A surface built from helices, with charged side chains lying among aromatic and aliphatic ones, poses a chemical problem: a binder must cover the greasy patches while giving any polar group it buries a partner to replace water. Here that surface belongs to a tetratricopeptide repeat protein from Akkermansia sp. NBRC 115031, and the binder is a nanobody. All structures and binding effects below are computed, not measured.

Target sequence: RAATLGDPEAQFEIANTFQSIGDRKSAVTWLMKAAEQGFTRAQVNLGYCYETGDGVAKDLDKSAEWYNKAANLGNGEAKYLLDKLKERQR

Starting nanobody: EVQLVESGGGLVQTGDSLRLSCAASGSKYGIIAMAWFRQAPGKQRELVARVYVDYPPEYADFAKVRFTISRDTAKQTVYLQMSSLRPEDTAVYYCAVWAMWWDYWGQGTQVTVSS

Structure prediction before any mutation:
Amino acid sequence: RAATLGDPEAQFEIANTFQSIGDRKSAVTWLMKAAEQGFTRAQVNLGYCYETGDGVAKDLDKSAEWYNKAANLGNGEAKYLLDKLKERQR
Amino acid sequence: EVQLVESGGGLVQTGDSLRLSCAASGSKYGIIAMAWFRQAPGKQRELVARVYVDYPPEYADFAKVRFTISRDTAKQTVYLQMSSLRPEDTAVYYCAVWAMWWDYWGQGTQVTVSS
């Protein structure tokens, strides 16, 4: 699991580890790896990073794109976050 | 760190009701959703219901009619009101909290519904 670095769940857990020690740039790097494989939890967290500027420059368009990808794959948390993001911008 | 304290499980009869509760303590920032999952022997853990802030709750199909999830935001406590219980509802019920970067899980509370 942890030894399978191509596994998106393992990549997500590595990102969480970097987040927990404050290495936000590394956390985003690993989130991107998992998110590009369709791991919806990573897509949600990456969208949040763009929404808040955590580990990447704040970019609300990219945030909405990642939330939308996760929501289209059936992730209810992403739909919630996307709806809340749109409410705040209108 | 979020710590979860579950209560309300037990042994009941078919047709009975139960109310499960789960209080989250520790860091209260960053909690996005609170949920109940269940796991029957030999089966995969499955979502029962999830509640957000100012947003409609999400229910599994089997739970839509008989179960109600609610949240006391001030106490960071989630409840599951279960009605018309059946033997197939027998499972360990887990409280879960999603705080963006971490899932936190309770240790589970056993619900047993006898014939």

Numbering runs sequentially along each chain, without an antibody scheme. Substituted residues are always the binder's, and the residues they touch are the target's. Each candidate is made from the current lead, initially the starting nanobody, and compared with it.

We begin with R50H, Y52M, Y55D and W98T. In CDR2, Arg50 forms a salt bridge with Glu77, Tyr52 hydrogen-bonds to the Gly76 backbone, and Tyr55 to Asp83; both tyrosines lie against Tyr80. In CDR3, Trp98 covers Arg41, Val44, Glu77 and Leu81. The combination seems to diminish predicted affinity sharply. No reliable complex emerges, perhaps because so much aromatic surface and a charge pair disappear together.

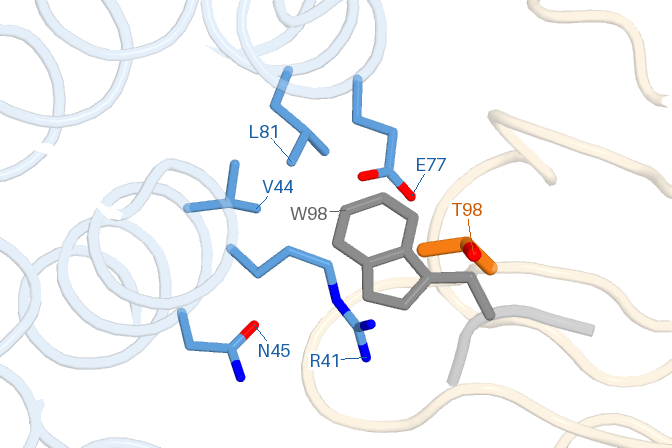
W98T near target Arg41, Val44, Glu77 and Leu81, with the old side chain gray, the new one orange and target residues blue. Each close-up shows one of several predicted models, with close polar atoms joined by dashes; the text counts only contacts that most of the models share.

Another candidate combines R50K and W98F, at positions just described, with M100I and W102G. Met100 rests on Asn45 and Tyr48, and Trp102 on Ser20. According to the prediction, this variant binds better, and it becomes the current lead. Lys50 keeps the salt bridge, Phe98 lies against Glu77, Ile100 retains methionine's partners and adds a backbone hydrogen bond to Asn45, and Gly102 only grazes Arg41. A less bulky CDR3 may seat more easily, though no single substitution can be credited.

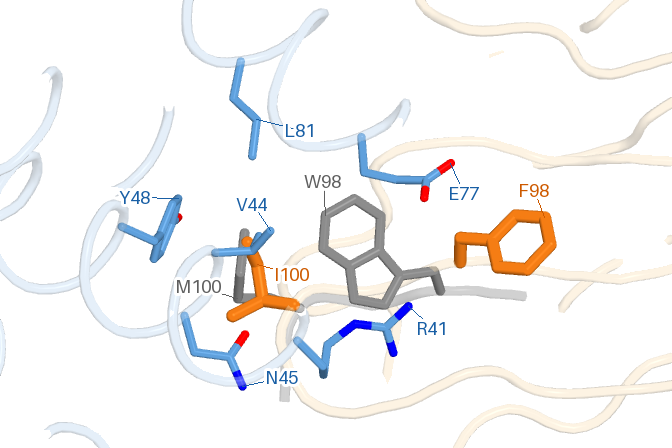
M100I and W98F with target Arg41, Val44, Asn45, Tyr48, Glu77 and Leu81.

V53D puts an acid in place of a valine whose backbone hydrogen-bonds to Tyr80. With V53D, the modelled binder grips about the same, and the lead is unchanged. Asp53 merely brushes Tyr80 and Lys84, while binder Asp54 gains a salt bridge to Lys84, so losses and gains may cancel.

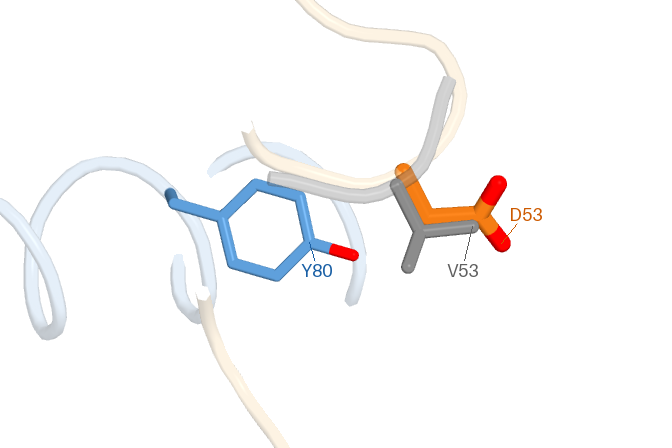
V53D beside target Tyr80.

Y55I replaces the tyrosine that leans on Tyr80 and hydrogen-bonds to Asp83. This variant is expected to lose affinity. Isoleucine still meets Tyr80 but has no hydroxyl for Asp83, and binder Asp54 loses its backbone hydrogen bond to Lys84. Greasy contact alone appears insufficient here.

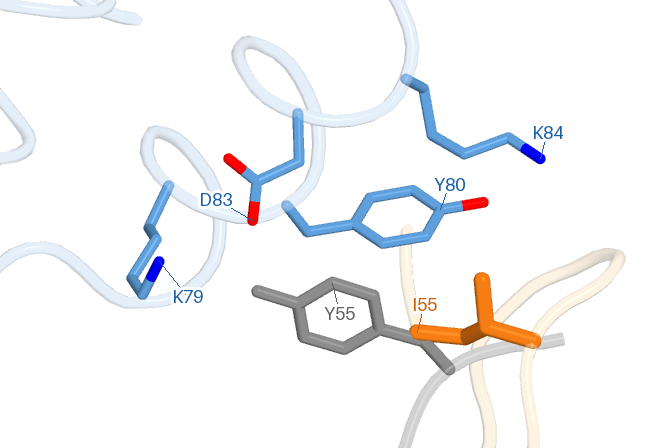
Y55I among target Lys79, Tyr80, Asp83 and Lys84.

K50H, Y52V, I100W and G102Y alter the Glu77 salt bridge, the tyrosine on Gly76 and Tyr80, the isoleucine on Asn45 and Tyr48, and the glycine near Arg41. Together they severely compromise predicted affinity, leaving no trustworthy binding geometry. Mostly neutral histidine is a poor stand-in for lysine, and larger CDR3 rings may crowd the site, but these causes cannot be separated.

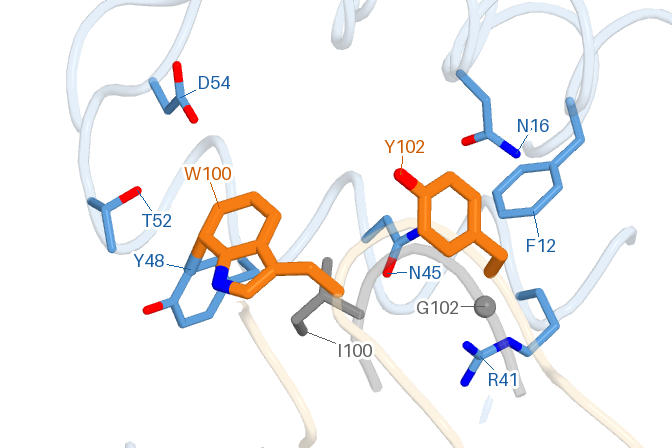
I100W and G102Y with target Asn16, Arg41, Asn45 and Tyr48.

Consider A33L, V53L, Y55Q and I100V. Ala33 skims Glu77, Val53 and Tyr55 engage Tyr80, Tyr55 also holds Asp83, and Ile100 meets Asn45 and Tyr48. By the model's reckoning, this is a much weaker binder. Val100 preserves its contacts, but CDR2 loses its polar links to Gly76, Glu77, Tyr80, Asp83 and Lys84, suggesting that the loop has been unseated.

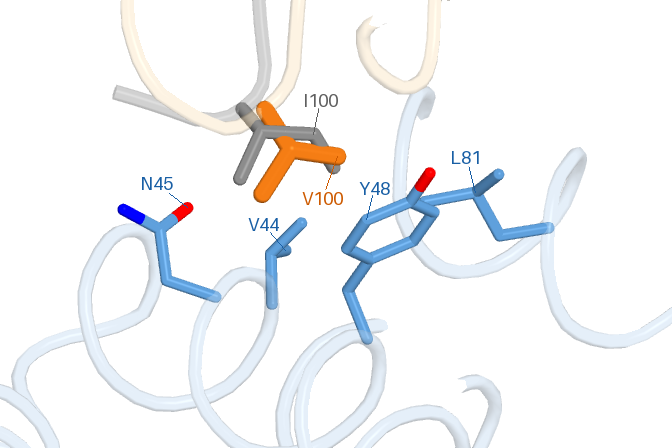
I100V near target Val44, Asn45, Tyr48 and Leu81.

Y29W enlarges a CDR1 residue that lightly touches Tyr48 and the target's Asp54. It seems to leave predicted affinity intact, and is not adopted. Tryptophan also just grazes Tyr48, so its extra surface probably goes unused.

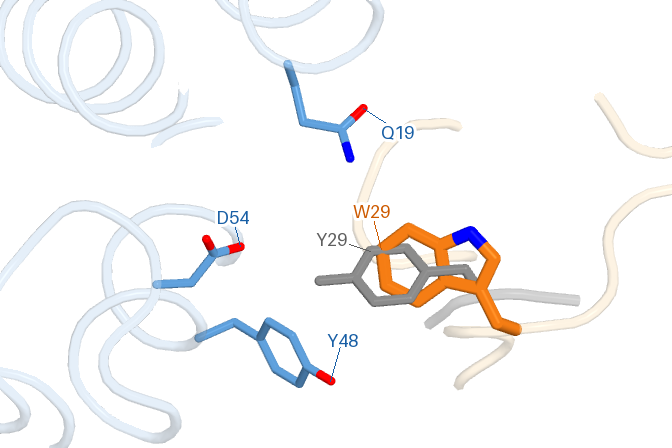
Y29W with target Gln19, Tyr48 and Asp54.

Y29F, V53I, Y55F and F98V change that peripheral tyrosine, the residues bonded to Tyr80 and Asp83, and the ring on Glu77. The prediction has this variant binding far worse than the current lead. Ile53 and Val98 keep their partners, while Phe29 finds none. Phe55 lies on Tyr80 and Lys84 but cannot hydrogen-bond to Asp83, and binder Tyr52 releases Gly76. These lost bonds plausibly contribute.

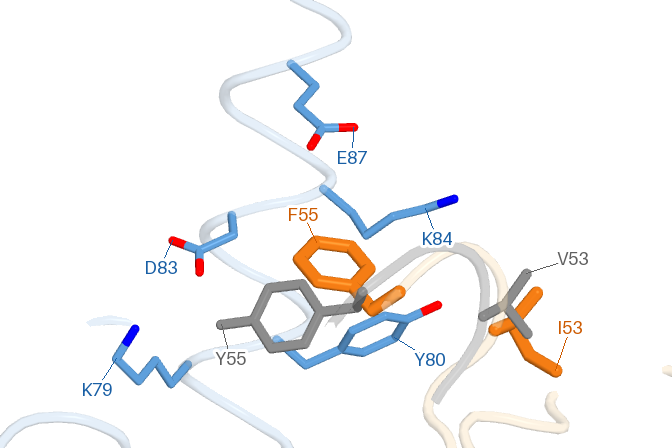
Y55F and V53I near target Tyr80, Asp83 and Lys84.

Now take Y29V, D54E, Y55L and G102T. Tyr29 and Gly102 sit at the margins, Asp54 bonds to Lys84 through its backbone, and Tyr55 spans Tyr80 and Asp83. With these substitutions, the binder is predicted to grip far worse. Glu54 forms a salt bridge with Lys84, Leu55 keeps only Tyr80, and Val29 and Thr102 offer little contact. The new charge pair apparently cannot offset the losses.

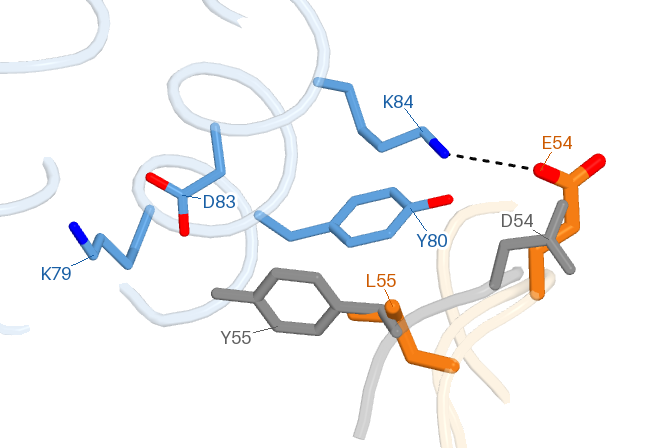
Y55L and D54E facing target Tyr80, Asp83 and Lys84.

Y55R offers a positive charge where tyrosine touches Tyr80 and Asp83. The variant will lose affinity, the calculation suggests. Arginine lies along Tyr80 and pairs with Glu87 instead of Asp83, bringing its charge close to Lys84. That repulsion and the missing Asp83 bond probably outweigh the new salt bridge.

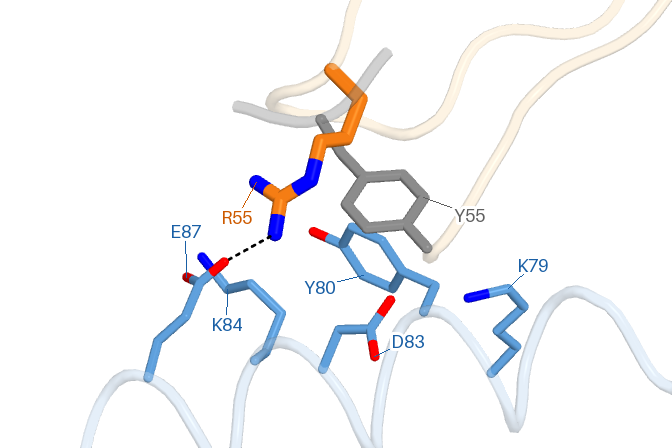
Y55R among target Tyr80, Asp83, Lys84 and Glu87.

G30Y adds a side chain to a CDR1 position with no lasting target contact. The substitution boosts predicted affinity, and this candidate becomes the current lead. Tyr30 settles against Tyr48 and hydrogen-bonds to Tyr80. Its ring and hydroxyl together probably suit a spot between target tyrosines, where glycine offers neither.

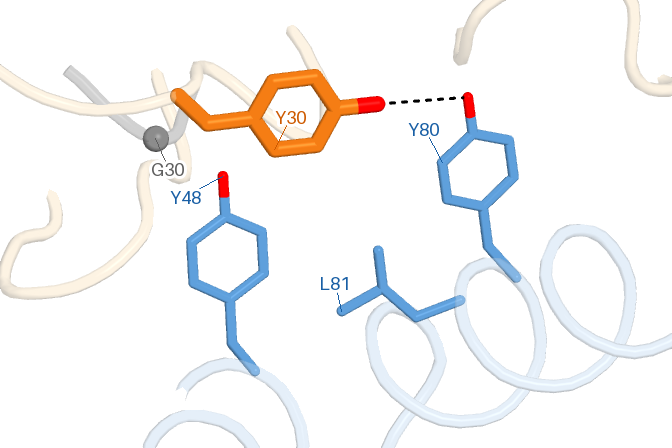
G30Y with target Tyr48, Tyr80 and Leu81.

Y29T, I32Q, F98L and D103I come together. In this lead, Tyr29 brushes Gln19 and Ser20, Ile32 nestles against Glu77, Tyr80 and Leu81, Phe98 rests on Glu77, and Asp103 pairs with Arg41. The model rates the variant a much weaker binder and cannot place it confidently. Putting an amide on a greasy patch and removing arginine's counter-charge are both plausible costs.

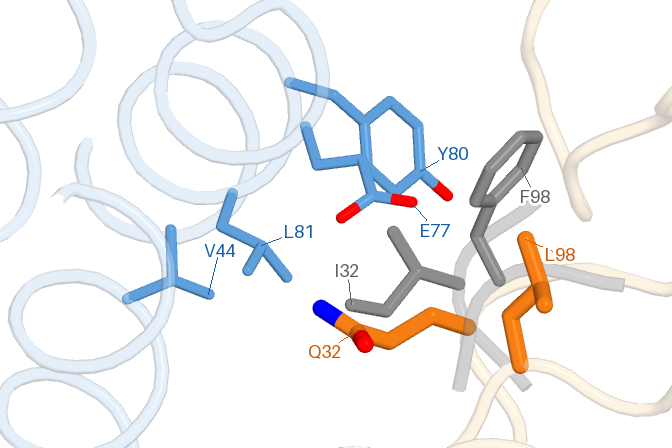
I32Q and F98L near target Val44, Glu77, Tyr80 and Leu81.

I32W, K50N, Y52V and G102D replace that same isoleucine, the lysine paired with Glu77, the tyrosine on Gly76 and Tyr80, and the glycine beside Arg41. The set seems to diminish computed affinity drastically, again without a dependable complex. Tryptophan may be too large, while asparagine and valine cannot reproduce the salt bridge and hydroxyl bond.

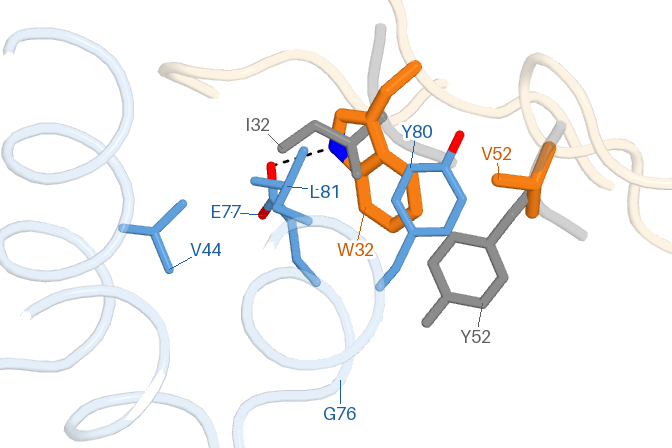
I32W and Y52V with target Val44, Gly76, Glu77, Tyr80 and Leu81.

W101G removes the indole lying across Ala15, Asn16, Gln19 and Leu31. According to the prediction, the variant binds worse than the current lead. Glycine makes only a backbone hydrogen bond to Asn16, and binder hydrogen bonds to Tyr80 and Lys84 lapse elsewhere. The broad ring likely anchors this end of the site.

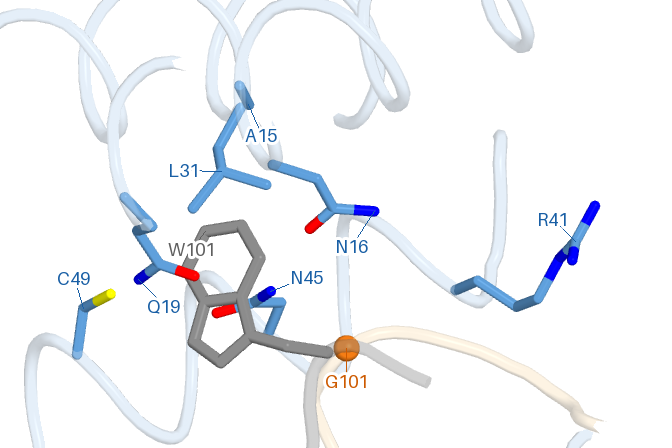
W101G beside target Ala15, Asn16, Gln19 and Leu31.

V53D returns, now alongside Tyr30, replacing the valine whose backbone bonds to Tyr80. The modelled grip is about the same, so valine stays. This time Asp53 keeps that bond, consistent with a position where the main chain matters more than the side chain.

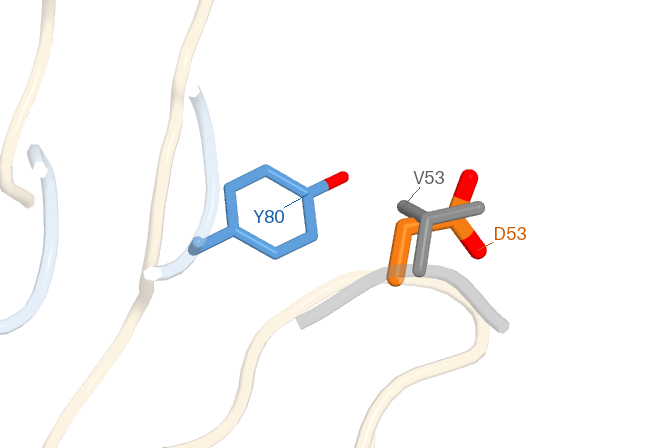
V53D next to target Tyr80.

P57A replaces a CDR2 proline that makes no steady contact. The variant is expected to keep the lead's affinity, and is not carried forward. Alanine likewise stays clear of the target, and the loop apparently tolerates losing proline's rigidity.

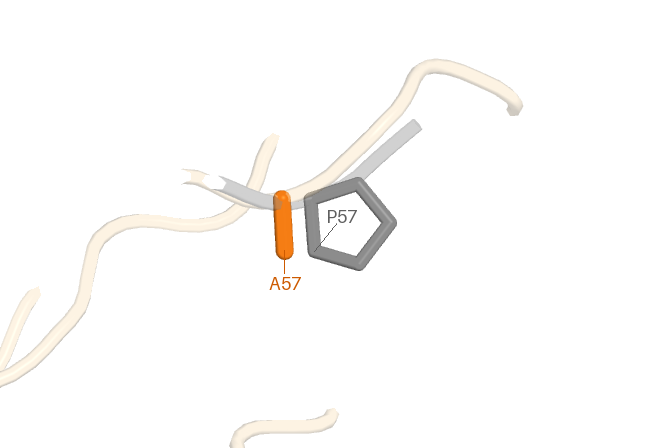
P57A, with no target residue close enough to be drawn.

Y29L, Y30F, Y55K and F98Y affect the marginal tyrosine near Gln19 and Ser20, the tyrosines hydrogen-bonded to Tyr80 and Asp83, and the ring on Glu77. They greatly compromise predicted affinity. Phe30 keeps Tyr48, Lys55 keeps Tyr80, Tyr98 keeps Glu77, and Leu29 makes no steady contact. The hydroxyl bonds from positions 30 and 55 vanish, a likely part of the penalty.

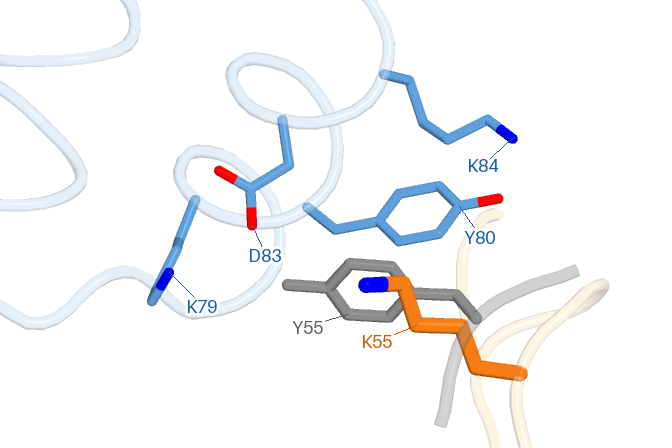
Y55K near target Lys79, Tyr80, Asp83 and Lys84.

The best design overall carries G30Y, R50K, W98F, M100I and W102G. It is predicted to bind far better than the starting nanobody, with moderate confidence in the modelled interface.

Final sequence: EVQLVESGGGLVQTGDSLRLSCAASGSKYYIIAMAWFRQAPGKQRELVAKVYVDYPPEYADFAKVRFTISRDTAKQTVYLQMSSLRPEDTAVYYCAVFAIWGDYWGQGTQVTVSS

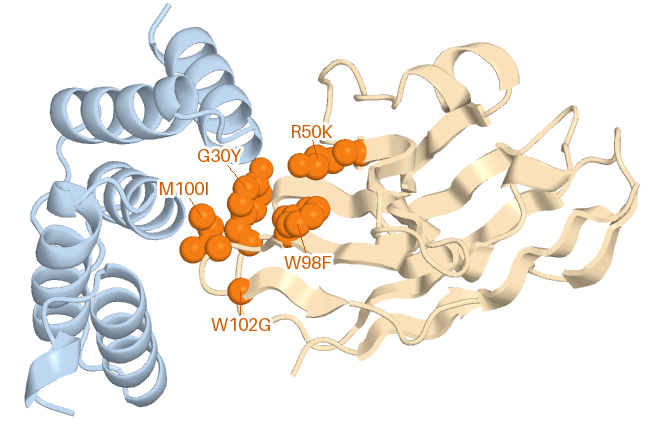
The whole final complex, with the target pale blue, the binder pale orange and side chains that differ from the start as orange spheres.

The predictions favor a binder that surrounds target Tyr80 with side chains combining packing and hydrogen bonding. Single substitutions give the clearest evidence: tyrosine at binder position 30 to link Tyr48 and Tyr80, tyrosine at 55 to cover Tyr80 and reach Asp83, and a broad tryptophan at 101 over Ala15, Asn16, Gln19 and Leu31.

Grouped substitutions, less decisively, favor keeping Ile32 against Leu81, Tyr52 at Gly76, a positive side chain at 50 for Glu77, and an acid at 103 for Arg41, with Phe98, Ile100 and Gly102 as a leaner CDR3. Binder positions 29, 53 and 57 tolerate the single changes tried, without predicted gain. Avoid stripping the ring from position 101, trading Tyr55 for an aliphatic or positive side chain, or disturbing several polar anchors at once; an added salt bridge does not by itself ensure stronger predicted binding.